Nanobody variants against biotin carboxyl carrier protein: notebook entries

The target was the biotin carboxyl carrier protein of acetyl-CoA carboxylase, from an Acidobacteriota bacterium.

Target sequence: MDFDDITRILDLMREHELAEFELERDDFKLRLRKQGPAGDGGDEDVAFAIVKSPIVGTFYRAPEPGAAPYADVGQVVKKGQTLCVIEAMKLMNEITADTDGEVVKVYVENAQSVQYGERLFAIKPR

Starting nanobody, the first template, with both chains numbered sequentially: QVQLQESGGGLVQPGGSLRLSCAASGSTSNIMSMGWYRQVPGKERELVATIDLTGSTRFADSARGRFTISRGNAKNTVYLQMNNLKPEDTAVYYCWSWSVGGGPTETWGQGTQVTVSS

This is the structural model for those sequences.
């Protein structure tokens, strides 16, 4: 596979509006991802406000076992409303919505580690 | 580690009121939720009320409308205001906390007796 072949694949991706192309052969893998305005494979993110972790830590959706999550898919939240808590180095960081909207996706499971900049929620603005 | 100290229990007549207090000490920056459970002899401990670091509260059905829960200025103290007390509210009331950091941990106080009787 040479650069002309790669160029042809890129043209096909553009022509057919493909966001991703994969080809796997014997000892060869090719993966091309088109970086669009909506991000990587962000099929649901084009019109959404993405809430990201400001720190490395542990993600908590609820205050205790058995309690309802602070925010869940389908809920309408207001600016300033608590979405989750991230614990890092024995400090508790309350993460709040920065816009009014409906929570359309939660990317992280309770008690899971998150990195700086990791997506936490997608909110459809009102 | 978190340590919890209850106070405010005692004897009260039916229809009366009591205010329970719980002070947390130790590693209190990790507390996500605090509250109260109660236990009647021969029964399991049951939820009464909790309040979390955001101010959200949970109540058992038996407490809803009669009890309120609040936090002190330092956030390491929680209060349970119990109004219109009934004989069936007689129990040992335990302060409870839920902490994170180094793994989730449940902590209990020693308990304070509440007795509602003539």

Every structure and every shift in binding described here was computed; none was measured at the bench.

1. The first variant carried D52S and T54G, both in CDR2. In the template, the binder's Asp52 packed against the target's Pro63, and its Thr54 lay against the target's Tyr70 and Glu94. For the binder in complex with the target, this pair was predicted to be an affinity-reducing change, and the template stayed as it was. The modelled placement of the new residues was too uncertain to read their contacts. Both substitutions shortened a side chain, so lost contact surface is a plausible cause, though the two effects cannot be separated.

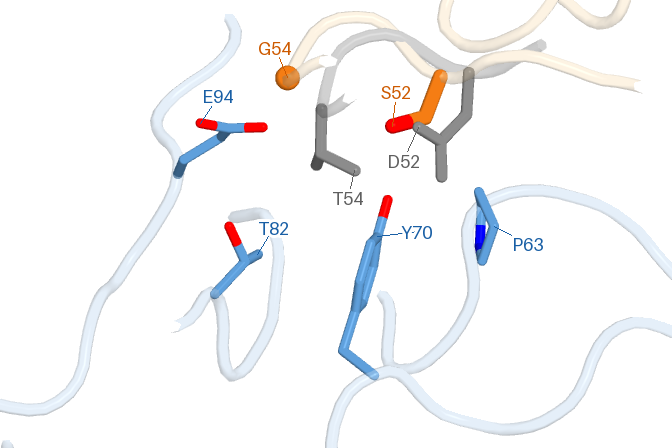
Close-up of D52S and T54G, with the old side chains in gray, the new ones in orange and the target's Pro63, Tyr70, Thr82 and Glu94 in blue. The close-ups each come from a single predicted structure, whose polar contacts are dashed; the text follows the consensus of the predictions, so the two can differ.

2. The next variant carried S29T and N30D, neighbors in CDR1. The binder's Ser29 made only slight contact with the target's Lys90 and Met92, while Asn30 packed against Lys90. Under S29T and N30D, predicted affinity for the target held roughly steady, and the template was kept. Thr29 gained a side-chain hydrogen bond to the backbone of Lys90, Asp30 still packed on that lysine, and the binder's Met32 picked up the target's Tyr70. An acidic residue beside a lysine is reasonable chemistry, but these added contacts brought no clear predicted gain.

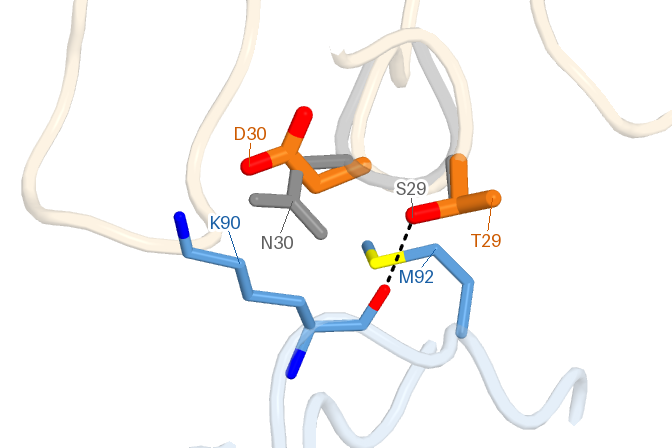
Close-up of S29T and N30D beside the target's Lys90 and Met92.

3. This variant carried D52E and L53I in CDR2. The binder's Asp52 packed on the target's Pro63, and Leu53 sat against the target's Val85 and Met92. The binder carrying D52E and L53I was predicted to underperform the template by a wide margin, so neither substitution was carried forward. No trustworthy placement emerged for Glu52 or Ile53. Charge was kept at one position and greasiness at the other, which suggests that side-chain length and shape mattered here. Which of the two did the harm is unknown.

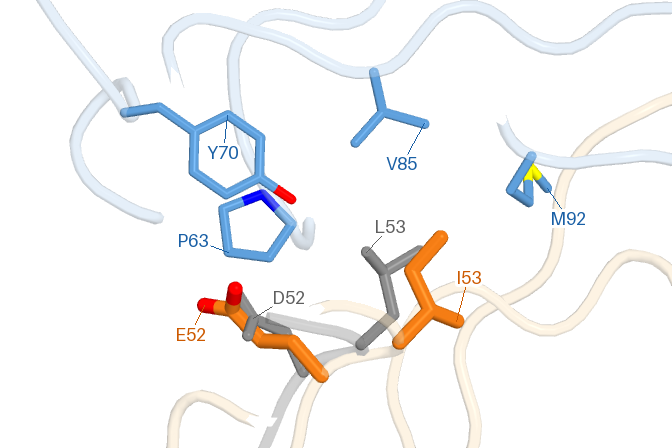
Close-up of D52E and L53I near the target's Pro63, Tyr70, Val85 and Met92.

4. Two CDR3 tryptophans were replaced together, by W96H and W98L. The binder's Trp96 packed on the target's Glu64, and Trp98 covered both Glu64 and Pro65. With the binder carrying both substitutions, its affinity for the target was expected to fall sharply, and the template was unchanged. The new side chains could not be placed reliably. Histidine and leucine are both smaller than tryptophan, so the likely loss was broad contact surface over this loop of the target; the pair does not show which tryptophan mattered more.

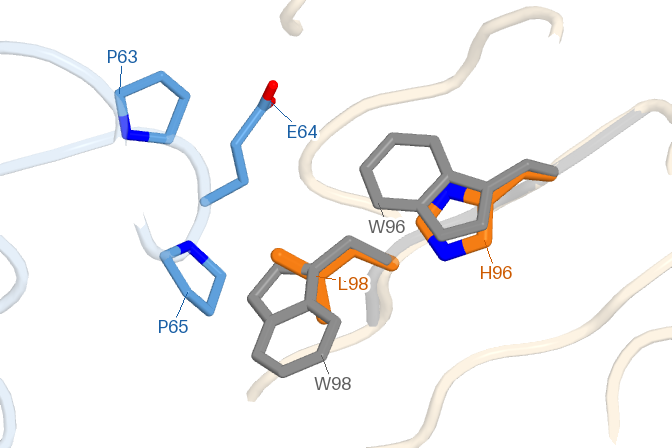
Close-up of W96H and W98L, laid onto the earlier design's pose, near the target's Pro63, Glu64 and Pro65.

5. The variant here joined M32N in CDR1 to L53S in CDR2. The binder's Met32 packed on the target's Tyr60, Pro63, Val85 and Met92, and its Leu53 shared Val85 and Met92. After M32N and L53S, the predicted affinity for the target was far lower, and the template stood. The contacts of Asn32 and Ser53 could not be read with any confidence. Two greasy side chains had given way to polar ones against a largely nonpolar patch, which probably cost much of the packing there, although the share owed to each is unresolved.

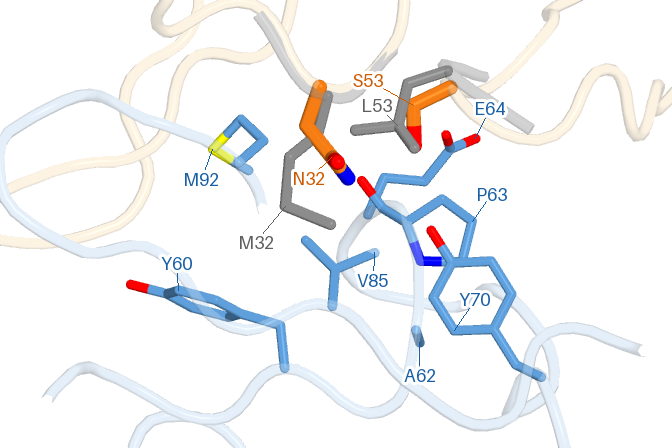
Close-up of M32N and L53S, laid onto the earlier design's pose, near target residues including Tyr60, Pro63, Val85 and Met92.

6. This variant combined N30G in CDR1 with L53F in CDR2. The binder's Asn30 packed on the target's Lys90; Leu53 packed on the target's Val85 and Met92. For the binder in complex with the target, the pair was predicted to be an affinity-enhancing change, and both substitutions entered the template. Gly30 kept only a marginal touch on Lys90 and Met92. Phe53 held Val85 and Met92 and added the target's Glu94. The binder's Ser33 gained a side-chain hydrogen bond to the backbone of Pro63, while Thr54 lost Tyr70. The larger aromatic side chain at 53 may have helped, but the glycine came with it.

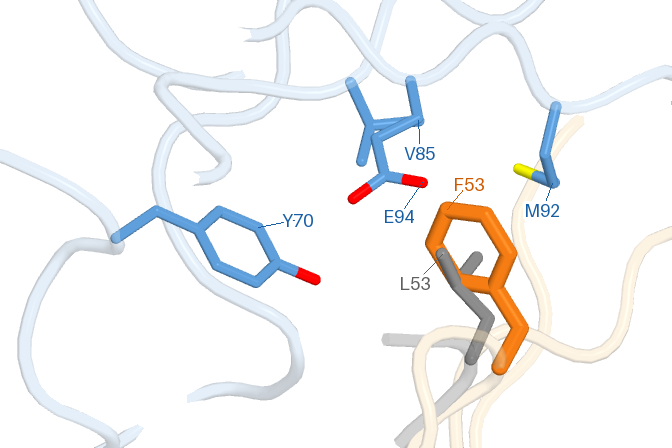
Close-up of L53F against the target's Tyr70, Val85, Met92 and Glu94.

7. Built on that new template, the next variant carried T54I and S56Q in CDR2. The binder's Thr54 now packed only on the target's Glu94, and Ser56 had no lasting contact with the target. Under T54I and S56Q, predicted affinity for the target went up, and both joined the template. Ile54 packed on the target's Tyr70 and Thr82, and Gln56 also reached Tyr70. Ser33's hydrogen bond to Pro63 and Phe53's contact with Glu94 disappeared. The likely benefit was more side-chain surface around Tyr70, with credit shared between the two substitutions.

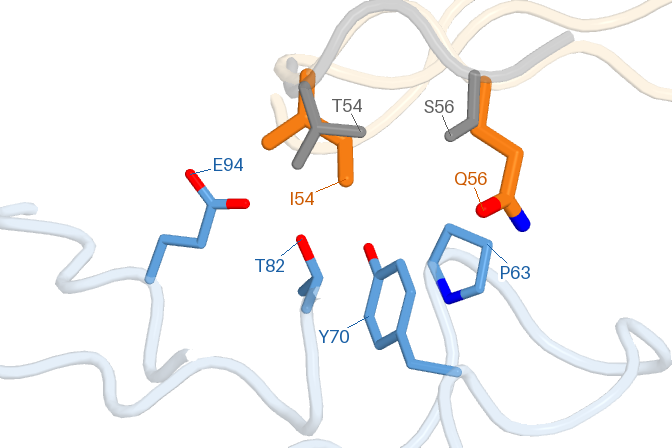
Close-up of T54I and S56Q near the target's Pro63, Tyr70, Thr82 and Glu94.

8. This variant carried T50P in CDR2 and G101Y in CDR3. The binder's Thr50 hydrogen-bonded to the target's Glu64 and packed on it, while Gly101 only grazed the target's Glu87 and Lys90. The binder with T50P and G101Y was predicted to underperform the template, which was retained. Tyr101 did pack on Glu87 and Lys90, with a side-chain hydrogen bond to the backbone of Lys90. Pro50, however, kept little of Glu64, and the binder's Arg58 lost its packing on Glu64 and Ala67. Proline's side chain cannot hydrogen-bond, so the loss at Glu64 may have outweighed the tyrosine's gains.

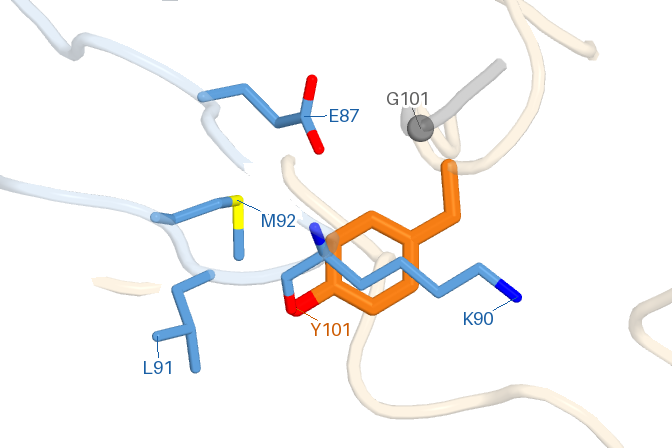
Close-up of G101Y near the target's Glu87, Lys90, Leu91 and Met92.

9. The variant paired S33T in CDR1 with W96Y in CDR3. The binder's Ser33 hydrogen-bonded to and packed on the target's Glu64; Trp96 packed on the same glutamate. With these substitutions, the binder's affinity for the target was expected to rise, and both were carried forward. Thr33 still packed on Glu64 and made a side-chain hydrogen bond to the backbone of Pro63. Tyr96 touched Glu64 and Pro65 only lightly. Elsewhere, the binder's Tyr37 gained a hydrogen bond to Glu64, and Met32 exchanged Met92 for Tyr70. The added polar contacts around Pro63 and Glu64 may explain the gain, but not which substitution earned it.

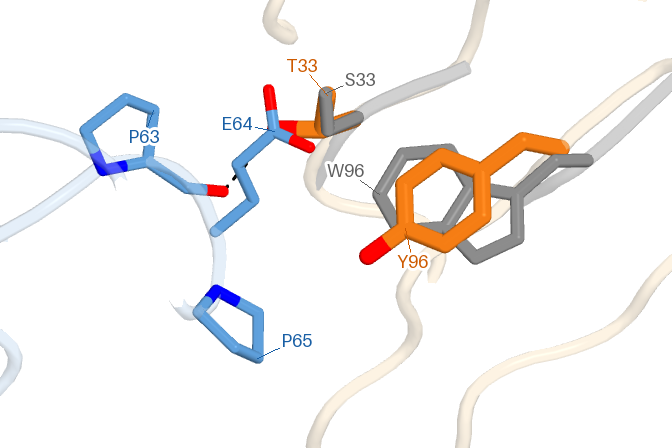
Close-up of S33T and W96Y near the target's Pro63, Glu64 and Pro65.

10. Next came T28I in CDR1 and S99T in CDR3. Neither Thr28 nor Ser99 of the binder had a lasting contact with the target. After T28I and S99T, the predicted affinity for the target was higher, and both substitutions were added to the template. Ile28 and Thr99 made no lasting target contacts either. The changes appeared elsewhere: the binder's Tyr96 now packed on the target's Glu64 and Glu106 on Pro65, while Pro104 lost its packing on Tyr60. An indirect effect on the loops is possible, but the contacts do not really explain the result.

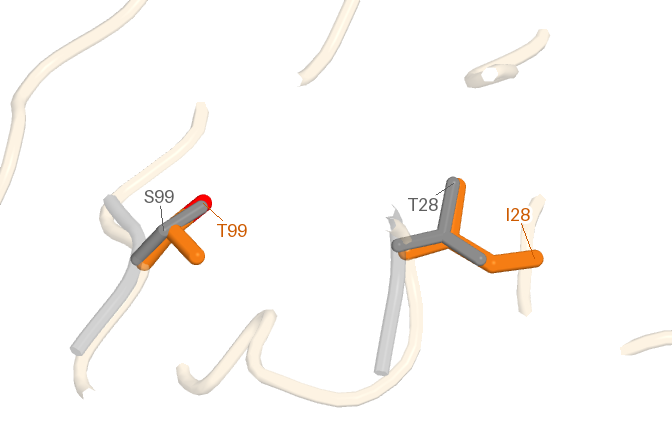
Close-up of T28I and S99T, with no target residue near enough to be drawn.

11. This variant carried G30K in CDR1 and R58G in CDR2. The binder's Gly30 lightly touched the target's Lys90 and Met92, and its Arg58 packed on the target's Ala67. For the binder in complex with the target, this was predicted to be a strongly affinity-reducing change, and the template remained in place. Neither new residue had a dependable modelled position. Lys30 would have put a second positive charge near Lys90, and Gly58 gave up a whole side chain, so either could have contributed.

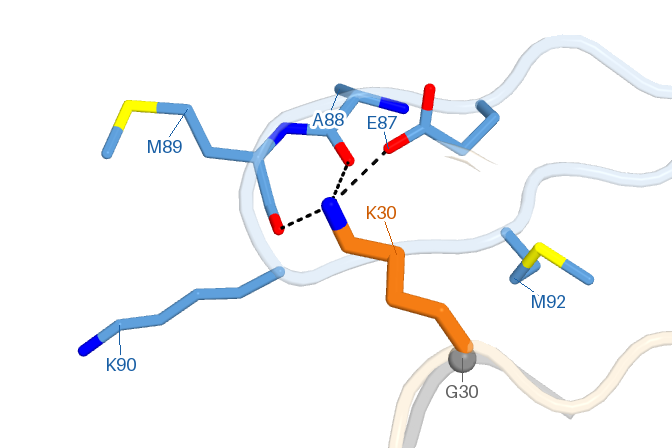
Close-up of G30K near target residues including Glu87, Lys90 and Met92.

12. Position 30 changed again, as G30R, together with P104G in CDR3. The binder's Gly30 still just brushed the target's Lys90 and Met92, and Pro104 made a glancing contact with the target's Tyr60. Under G30R and P104G, predicted affinity for the target went down, and the template was not altered. Arg30 formed a salt bridge with the target's Glu87 and packed on Glu87 and Lys90. Gly104 lost its touch on Tyr60, though the backbone of the binder's Gly101 gained a hydrogen bond to that tyrosine. The salt bridge evidently did not make up for the pair's costs, and closeness to the like-charged Lys90 may have been one of them.

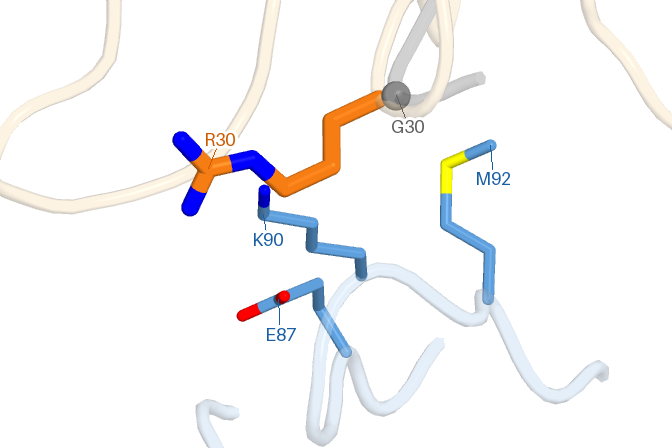
Close-up of G30R near the target's Glu87, Lys90 and Met92.

13. Two CDR1 substitutions, S29G and T33D, made up this variant. The binder's Ser29 lightly touched the target's Lys90 and Met92; Thr33 packed on the target's Glu64 and hydrogen-bonded through its side chain to the backbone of Pro63. The binder carrying S29G and T33D was predicted to fall far short of the template, which was kept. Its new side chains had no reliable placement. Asp33 would have set a negative charge close to Glu64, so repulsion is the likelier cause, although S29G was never tested apart from it.

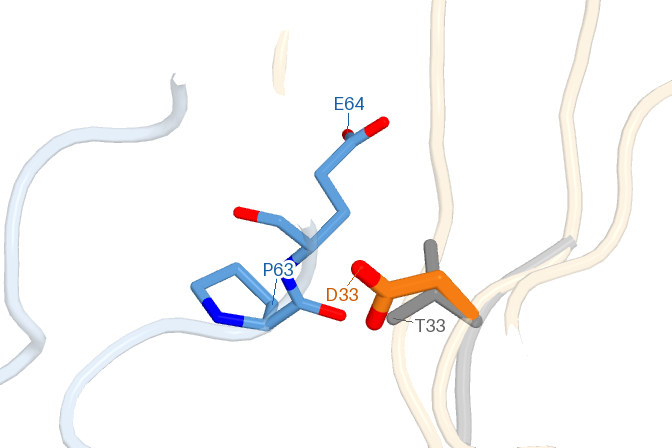
Close-up of T33D, laid onto the earlier design's pose, near the target's Pro63 and Glu64.

14. This variant carried S27N in CDR1 and P104L in CDR3. The binder's Ser27 had no lasting contact with the target, and Pro104 met the target's Tyr60 only lightly. With S27N and P104L in place, the binder's affinity for the target was expected to fall steeply, so the template was left alone. Asn27 gained a faint touch on the target's Lys90, Leu104 held no lasting contact, and the binder's Glu106 lost its packing on Pro65. These losses look too small to account for so large a predicted drop, whose cause stays open.

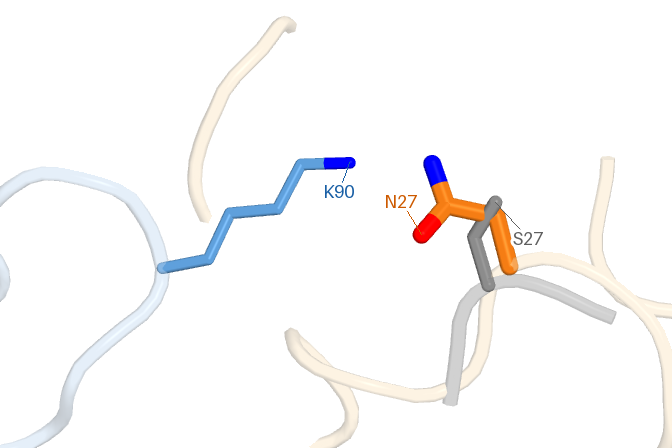
Close-up of S27N beside the target's Lys90.

15. Two CDR2 positions changed here, through T50R and F53I. The binder's Thr50 hydrogen-bonded to and packed on the target's Glu64, and Phe53 packed on the target's Val85 and Met92. After T50R and F53I, the predicted affinity for the target was much lower, and neither was adopted. The model gave no dependable position for Arg50 or Ile53. Arginine's charge might seem suited to Glu64, but it is far bulkier than threonine, so crowding is a reasonable suspicion. The exchange of phenylalanine for isoleucine may also have contributed.

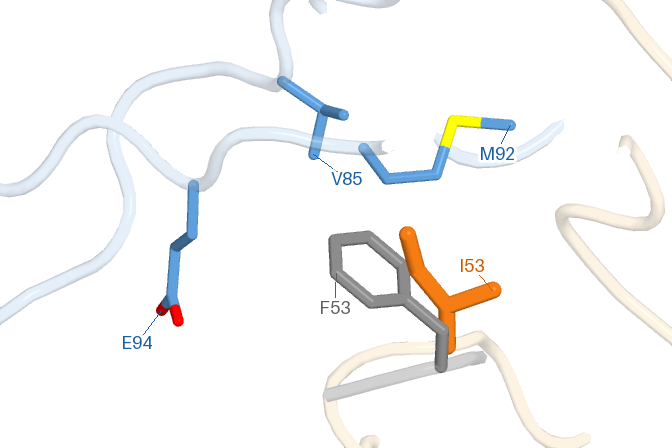
Close-up of F53I near the target's Val85, Met92 and Glu94.

16. Position 53 was altered once more, as F53S, alongside P104D in CDR3. The binder's Phe53 packed on the target's Val85 and Met92, and Pro104 barely met the target's Tyr60. For the binder in complex with the target, the pair was predicted to be close to affinity-neutral, and the template did not change. Ser53 kept only Met92. Asp104 packed on Tyr60 and hydrogen-bonded to it, the binder's Met32 traded Tyr70 for Met92, and Ile54 gained Val85. The new polar contact at Tyr60 may have offset the lost aromatic packing.

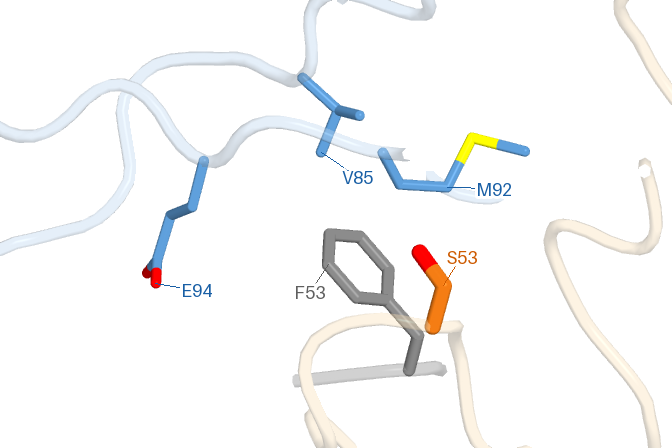
Close-up of F53S near the target's Val85, Met92 and Glu94.

17. This variant carried I31V in CDR1 and Y96I in CDR3. The binder's Ile31 lightly touched the target's Met92, and Tyr96 packed on the target's Glu64. Under I31V and Y96I, predicted affinity for the target went down by a large margin, and the template was retained. Val31 kept the same light touch, but Ile96 had no lasting contact. Three other binder contacts also vanished: Tyr37's hydrogen bond to Glu64, Ile54's packing on Tyr70 and Glu106's packing on Pro65. The loss of tyrosine's ring and hydroxyl at 96 is the likelier culprit, since position 31 hardly changed.

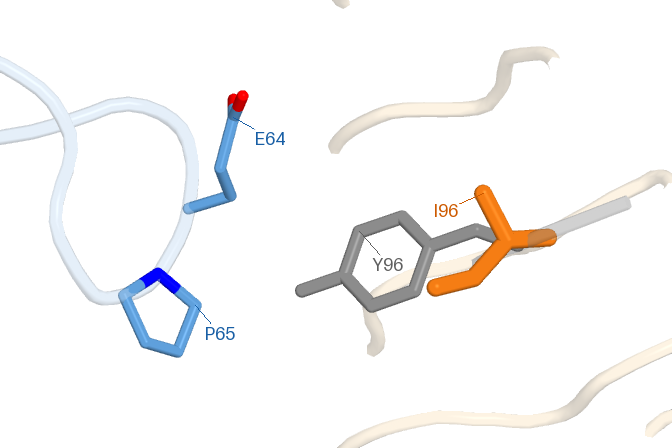
Close-up of Y96I near the target's Glu64 and Pro65.

18. This variant carried I54L and R58S, both in CDR2. The binder's Ile54 packed on the target's Tyr70, Thr82 and Glu94, and Arg58 packed on the target's Ala67. The binder with I54L and R58S was predicted to underperform the template, which again stood. Leu54 lost Tyr70, and Ser58 had no lasting contact. The binder's Tyr37 and Thr50 both lost hydrogen bonds to Glu64, and Asp52 lost Pro63, while Pro104 gained packing on Tyr60. The shorter side chain at 58 and the altered shape at 54 may both have loosened this region.

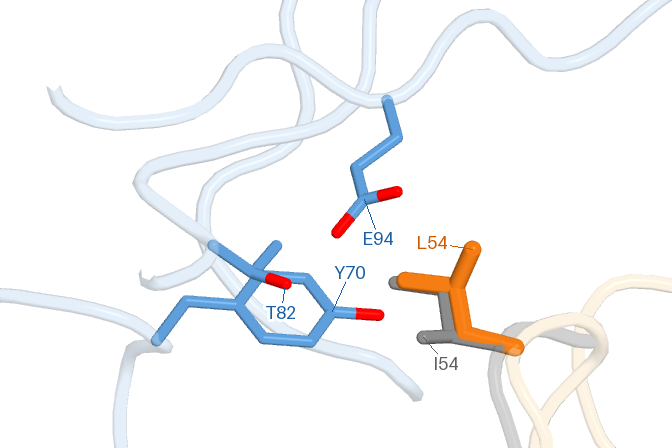
Close-up of I54L near the target's Tyr70, Thr82 and Glu94.

The best design overall was the template set by variant 10, carrying T28I, N30G, S33T, L53F, T54I, S56Q, W96Y and S99T. It was predicted to bind far better than the starting nanobody, with moderate confidence in its modelled interface.

Final design: QVQLQESGGGLVQPGGSLRLSCAASGSISGIMTMGWYRQVPGKERELVATIDFIGQTRFADSARGRFTISRGNAKNTVYLQMNNLKPEDTAVYYCYSWTVGGGPTETWGQGTQVTVSS

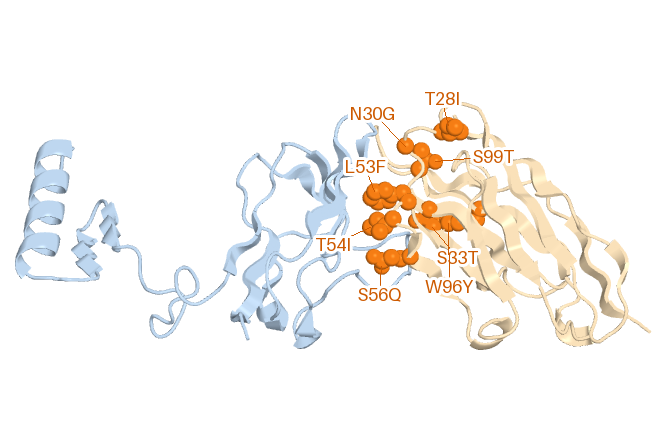
The whole final complex, with the target in pale blue, the binder in pale orange and the side chains that differ from the start as orange spheres.

What this target wants, according to the predictions, is a greasy center with polar contacts at its edge. The binder's Met32, Phe53 and Val100 cover the target's Tyr60, Val85 and Met92, and nonpolar side chains are favored there. Position 53 keeps some doubt: phenylalanine arrived in a better pair, isoleucine appeared only in poor ones, and serine was tolerated once, alongside P104D. At 54, isoleucine against Tyr70 and Thr82 was favored over glycine or leucine, though always in paired tests.

Around the target's Glu64, the predictions favor small hydroxyl side chains at 33 and 50, an aromatic residue at 96, and tryptophan at 98, which also covers Pro63 and Pro65. Asp52 and Arg58 are best left in place, since every variant that replaced either was predicted to bind worse. An acidic residue at 33 is best avoided, as are proline or arginine at 50.

Near the target's Lys90, glycine at 30 was part of a better pair and aspartate was tolerated, whereas the variants with lysine or arginine did worse. Proline at 104 looks safer than glycine or leucine, with aspartate a possible alternative. The help from T28I and S99T has no clear explanation in the contacts, so it should be taken as an observation about this design, not a rule.